# Fitting a nanobody to a Sulfolobaceae histidine kinase

How does a binder grip a surface where oily side chains sit among acids, lysines and exposed backbone? This site on a Sulfolobaceae histidine kinase, formed mostly by loops and a helix, poses that problem: covering hydrocarbon is favorable, but polar groups stripped of water need new partners.

Target sequence: MSIKELITKEPITVSYSSSIKDAAKLMRKYNVGSLLVIRDGNAVGIVTERDIIQAISDDIELNESVSRIMSTNLITAESTMDEGDAALLMVNKKIRHLVVTENGKIIGVISLRDIAKILGLETTDTSIW

Starting nanobody: EVQLVESGGGLVQPGGSLTLSCAASGSDQAFVTMAWYRQAPGKKRELVAGIDFNDRPSYMDSVKGRFTISRDNAKNSVYLQMNSLRAEDTAVYYCAASNTAGDPPNINYDYWGQGTLVTVSS

Backbone model:
Amino acid sequence: MSIKELITKEPITVSYSSSIKDAAKLMRKYNVGSLLVIRDGNAVGIVTERDIIQAISDDIELNESVSRIMSTNLITAESTMDEGDAALLMVNKKIRHLVVTENGKIIGVISLRDIAKILGLETTDTSIW
Amino acid sequence: EVQLVESGGGLVQPGGSLTLSCAASGSDQAFVTMAWYRQAPGKKRELVAGIDFNDRPSYMDSVKGRFTISRDNAKNSVYLQMNSLRAEDTAVYYCAASNTAGDPPNINYDYWGQGTLVTVSS
């Protein structure tokens, strides 16, 4: 099964200059665990719930820019990749969110939790992590 | 398949009022940022008002106090209440939407309506 099937909506994104607090509010409102960070129409990073928790732990003020805490090394996969291969890539790269591309364009972000749901739907055992 | 359709434009005398509406279709998810732009003949398209996902409005200086932007996320709609209209407000008004959170003048909008004409004429 391809990872494209996990992408049912356009990605929710946040501007480079937006605050960490606004990122947290956006995650809650749209029920997403990560946001692509956009500058001048381009994805320049990704920020996750874990990054926000780390920022709080490091006493970073929540009115500071998401760019302060974002990851700039975007790990991508083509939309046709099998979900098993995507999970392996994420484990090997130690990431919980994977950027998905199709024809050179970002079409969404998937999480290990999203992959687990698909693997559970294809097997009788949902405990694969 | 996302479509934005503006309505409510028309001819109005100076000092009058209009309410513009923009209904979005083809998306089950409310847009993060919505805005109204306008373009007068021979001029660049300019941001009139924007509203972010926290319902925080912003306005260009010349309309502040006269125009009010609002949104209804259940209807995936944005509105512009225009009061105390002036001849300089004559333009085609465009609805714009984005799934990027940020300050409305500083983000890119992926979806645009076809526009609705507002004419303010004595």

All structures and outcomes here are computational predictions, and none has been measured. Numbering runs sequentially along each chain, without an antibody scheme. Each mutant is compared with the parent sequence, meaning the best design up to that point.

## CDR3, CDR2 and the surfaces they face

What happens when CDR3 gains a side chain through Gly102Gln? The mutant scores far below the parent sequence. The glycine only grazes target Ser15 and Ser18, and with glutamine the nanobody cannot be placed reliably. The loop may need glycine's small size or backbone freedom.

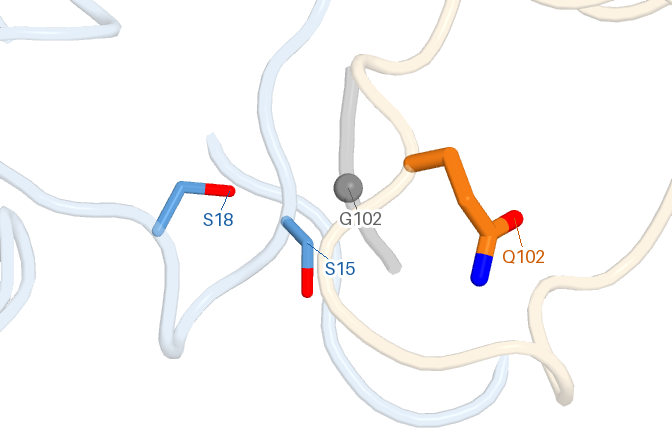
Gly102Gln beside target Ser15 and Ser18, with the old residue gray, the new one orange and target residues blue. Only one of the repeated predictions is pictured each time, with dashes for its possible hydrogen bonds; a bond that most other predictions lack is treated as absent in the text.

Does shortening a CDR2 side chain with Asn54Ser matter? It scores about level with the parent sequence, which stays in place. Asparagine brushes Asp22 and Lys25 on the target helix, while serine makes no lasting contact, so there seems little to lose.

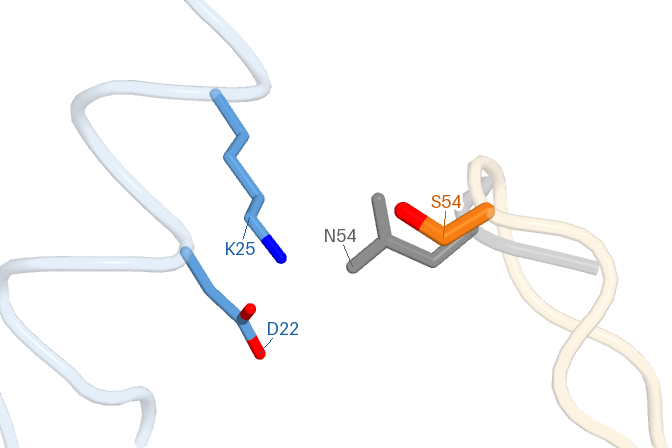
Asn54Ser near target Asp22 and Lys25.

How do two CDR3 changes, Ala101Thr and Tyr111Arg, fare together? They score far below the parent sequence. The alanine hydrogen-bonds backbone to backbone with target Thr13 and Ser15 and rests against Val14 and Leu26, while the tyrosine hydrogen-bonds to target Glu10. The mutant has no dependable binding mode. Crowding at position 101 is plausible, but either change could be responsible.

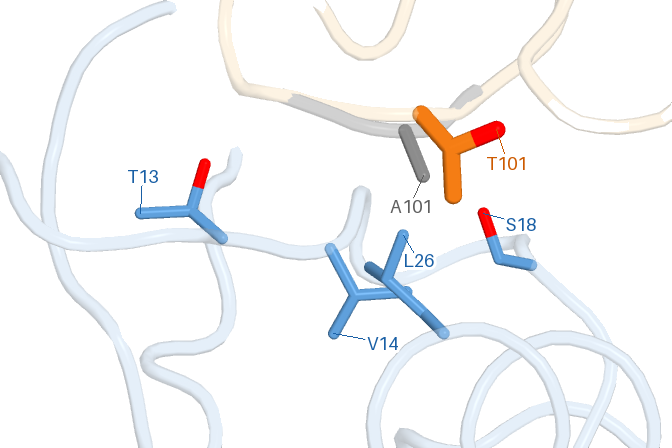
Ala101Thr among target Thr13, Val14, Ser18 and Leu26.

What if Asn99Ile puts a branched hydrocarbon into CDR3? The result scores below the parent sequence. Isoleucine keeps the backbone bonds to target Thr13, but trades a hydrogen bond to Glu10 for packing and no longer touches Ile12. Binder Gln29 gains contacts with target Glu10, while binder Ala30 and Phe31 lose their hydrogen bonds to target Tyr30. The lost Ile12 contact and the CDR1 rearrangement may both contribute.

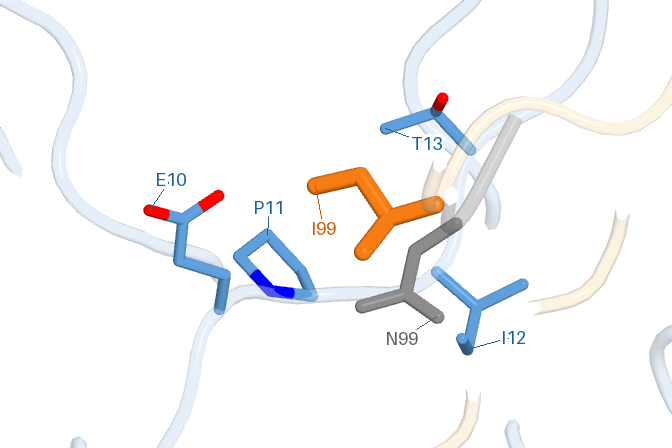
Asn99Ile alongside target Glu10, Pro11, Ile12 and Thr13.

And an aromatic ring next door, with Thr100Phe? This mutant scores far below the parent sequence. Threonine hydrogen-bonds to target Thr13 and nestles against Val14 and Ile38, whereas phenylalanine yields no credible complex. The ring lacks a hydroxyl and is probably too large for the space.

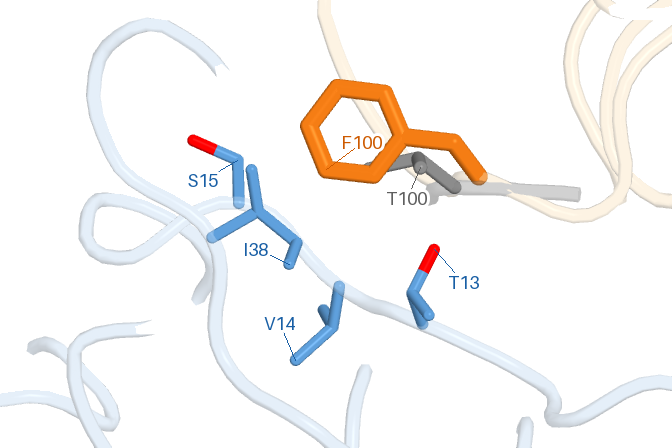
Thr100Phe with target Thr13, Val14, Ser15 and Ile38.

Farther along CDR3, what does Asn108Ile do? It scores above the parent sequence and is carried forward. Asparagine skims target Asp40 and Gly41, while isoleucine settles against Asp40. Even an acidic residue offers carbon atoms to lean on, which may explain the gain. Binder Asn99 loses its hydrogen bond to target Glu10, suggesting that this bond is dispensable.

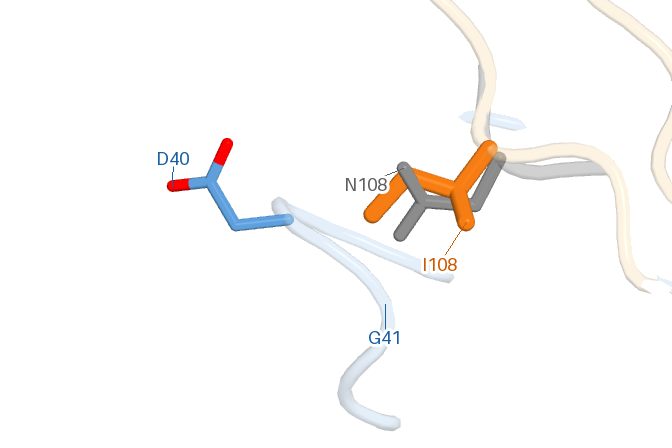
Asn108Ile next to target Asp40 and Gly41.

Can an amide replace a CDR2 ring, as in Phe53Gln? The change scores far below the parent sequence. Phenylalanine lies across Asp22, Lys25 and Leu26 of the target helix, with a backbone hydrogen bond to Lys29. Glutamine leaves the nanobody's placement uncertain, probably because a flexible polar chain cannot supply that broad packing surface.

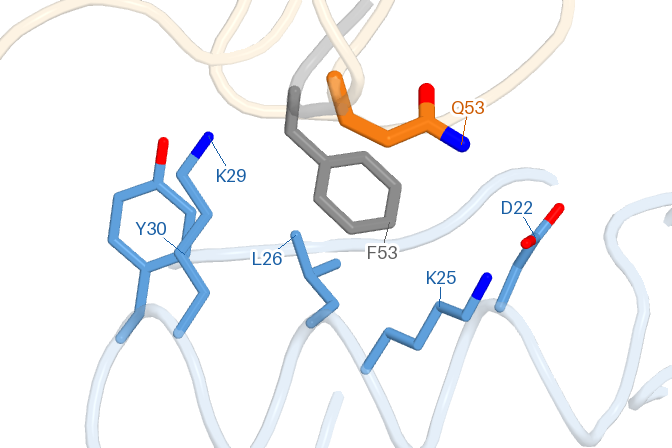
Phe53Gln facing target Asp22, Lys25, Leu26, Lys29 and Tyr30.

What comes of pairing Gly102Asp with Tyr111Leu? The pair scores far below the parent sequence. Aspartate adds a hydrogen bond and packing at target Ser15, but leucine gives up tyrosine's bond to target Glu10. Binder Arg56 also loses its salt bridge to target Asp22, and binder Thr100 leaves target Val14. The losses apparently outweigh the local gain, though neither change can be blamed alone.

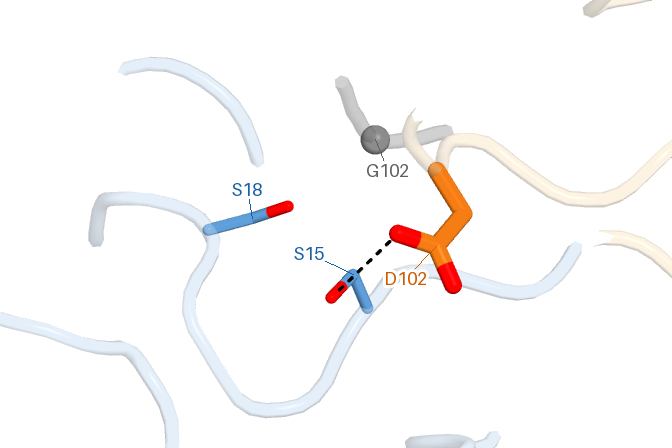
Gly102Asp beside target Ser15 and Ser18.

## CDR1 and its neighbors around the target's Lys9 to Ser15 loop

Does Asp28Thr, at a CDR1 position without steady target contact, make a difference? The mutant scores above the parent sequence and replaces it. Threonine makes only glancing contact with target Lys9, too little to explain the improvement.

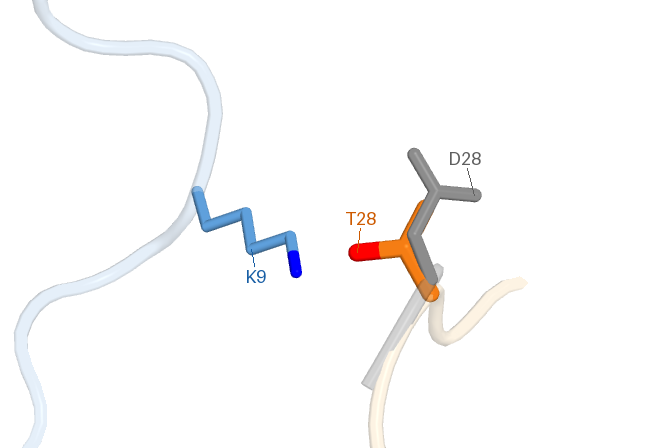
Asp28Thr near target Lys9.

Back in CDR3, how is Ala101Arg received? It scores far below the parent sequence. Alanine's methyl group tucks against target Val14 and Leu26, and with arginine no reliable complex emerges. A long, charged side chain probably cannot fit there without disrupting the adjacent backbone pairing.

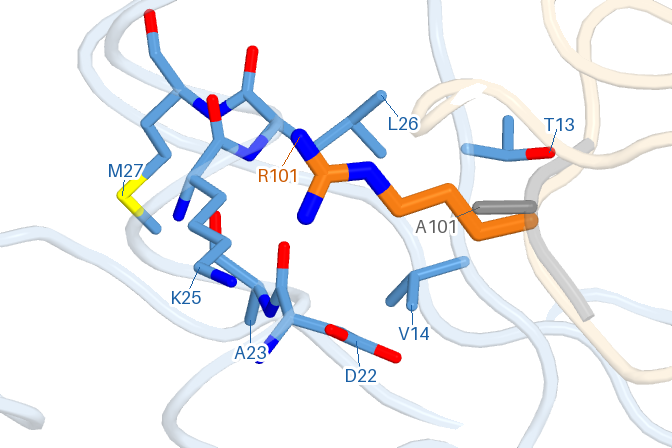
Ala101Arg laid onto the parent sequence's pose, with target Thr13, Val14, Asp22, Leu26 and nearby residues.

Suppose Asn54Glu in CDR2 accompanies Asn99Phe in CDR3: what follows? Together they score above the parent sequence, and both are kept. Glutamate forms a salt bridge with target Lys25, which asparagine scarcely reaches. Phenylalanine preserves the packing on target Ile12 and the backbone bond to Thr13, and adds packing against Glu10. Both look useful, but their contributions cannot be separated.

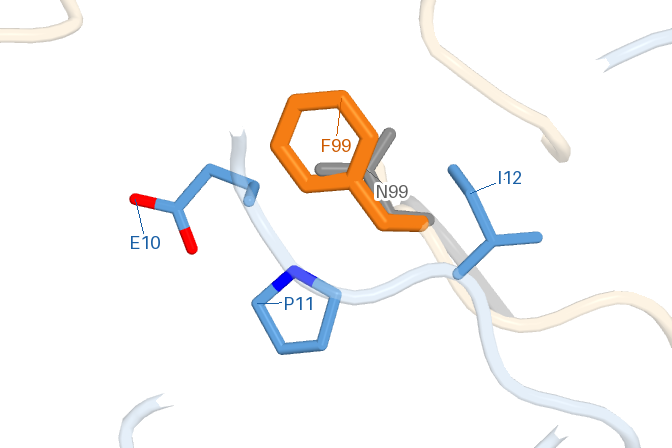
Asn99Phe with target Glu10, Pro11 and Ile12.

What if that ring becomes an acid, through Phe99Glu? This scores far below the parent sequence. The backbone bond to target Thr13 survives, but glutamate loses Ile12 and brings its negative charge close to target Glu10. Binder Gln29 also loses its hold on that loop. Repulsion and lost packing are the likely causes.

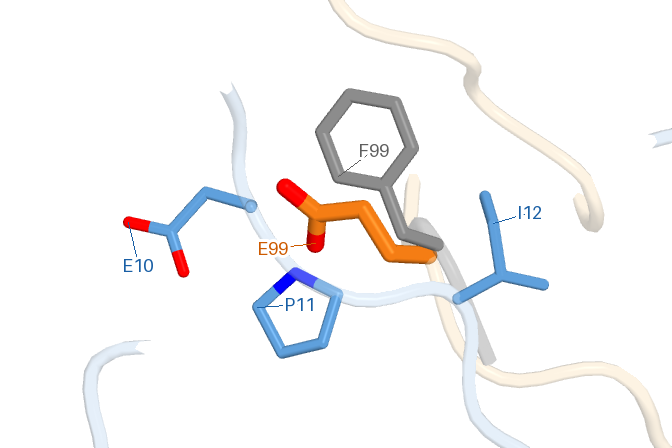
Phe99Glu against target Glu10, Pro11 and Ile12.

How does CDR1 respond to Gln29Phe? The mutant scores far below the parent sequence. There, glutamine lies against target Lys9 and Ile12 and hydrogen-bonds to the Glu10 backbone. With phenylalanine the nanobody shifts, and the ring meets another target patch that includes Leu36, Ile38 and Ile106. The amide may help hold the original alignment.

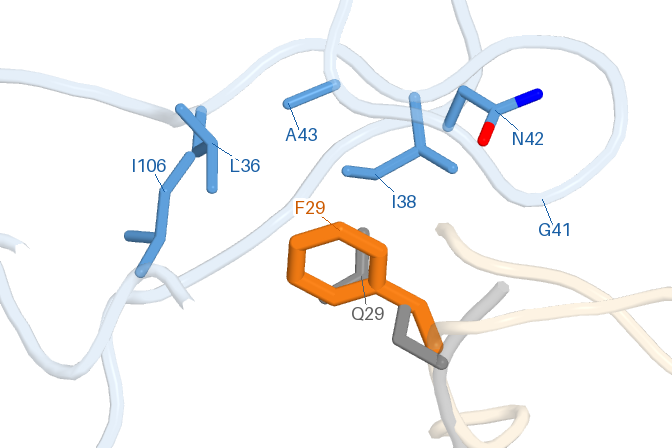
Gln29Phe with the old binder laid onto the new pose, showing target Leu36, Ile38, Gly41, Asn42, Ala43 and Ile106.

Is the answer different when Gln29Phe comes with Ala101Val? This combination also scores far below the parent sequence. No trustworthy pose remains to show glutamine's replacement or alanine's former backbone pairing with target Thr13 and Ser15. Valine may crowd that spot, but Gln29Phe is damaging by itself, so valine's share is unknown.

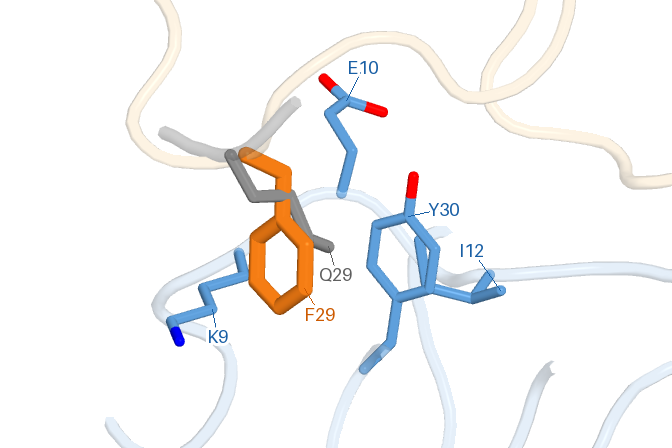
Gln29Phe laid onto the parent sequence's pose, with target Lys9, Glu10, Ile12 and Tyr30.

What about exchanging two aromatics, with Phe31Asn and Tyr111Leu? The result scores far below the parent sequence. Binder Phe31's backbone bond to target Tyr30 and binder Tyr111's bond to target Glu10 both disappear. The nanobody docks differently, with the new asparagine hydrogen-bonding to target Lys105. Either ring, or both, may help set the orientation.

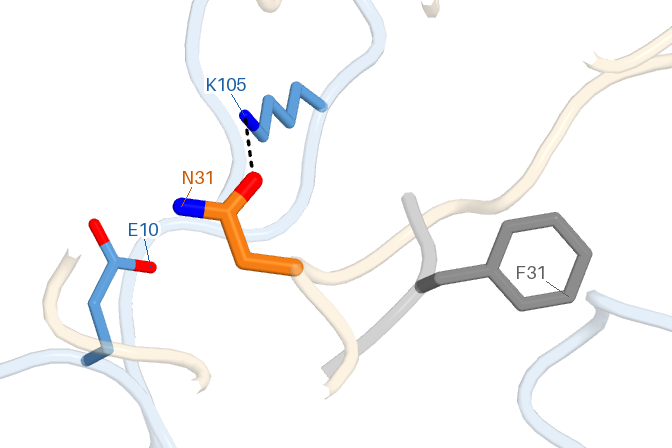
Phe31Asn with the old binder laid onto the new pose, showing target Glu10 and Lys105.

## The whole interface

The best design carries Asp28Thr, Asn54Glu, Asn99Phe and Asn108Ile. It scores far above the starting nanobody, and its interface is predicted with confidence.

Its sequence: EVQLVESGGGLVQPGGSLTLSCAASGSTQAFVTMAWYRQAPGKKRELVAGIDFEDRPSYMDSVKGRFTISRDNAKNSVYLQMNSLRAEDTAVYYCAASFTAGDPPNIIYDYWGQGTLVTVSS

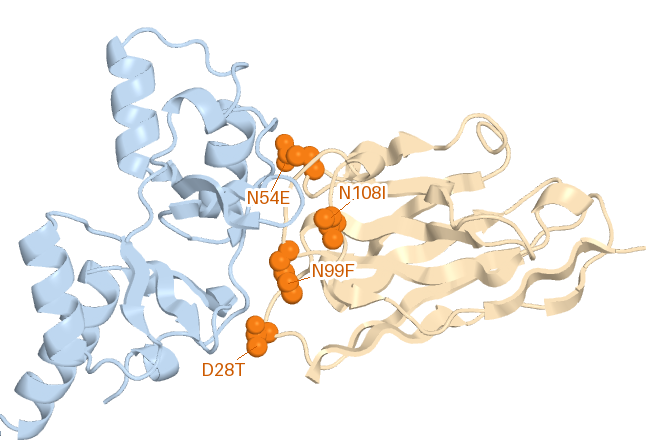
The final complex, with the target pale blue, the binder pale orange and side chains that differ from the start as orange spheres.

The predictions favor a CDR3 that pairs its backbone with target Thr13 and Ser15 and keeps compact residues: Thr100, Ala101 and Gly102. Around these, they favor a side chain at 99 that reaches target Ile12, a hydrophobic one at 108 against target Asp40, and retaining Tyr111 opposite target Glu10, although that tyrosine is never changed alone.

Against the target helix, the preferred binder offers aromatic Phe53 and complementary charges, with Glu54 facing target Lys25 and Arg56 facing target Asp22. In CDR1, it has neutral Thr28, hydrogen-bonding Gln29 and backbone bonds to target Tyr30.

The predictions disfavor bulk at binder positions 100 to 102, an acid at 99, a ring at 29 and loss of the ring at 53. They also count against new contacts that come at the cost of the established pose.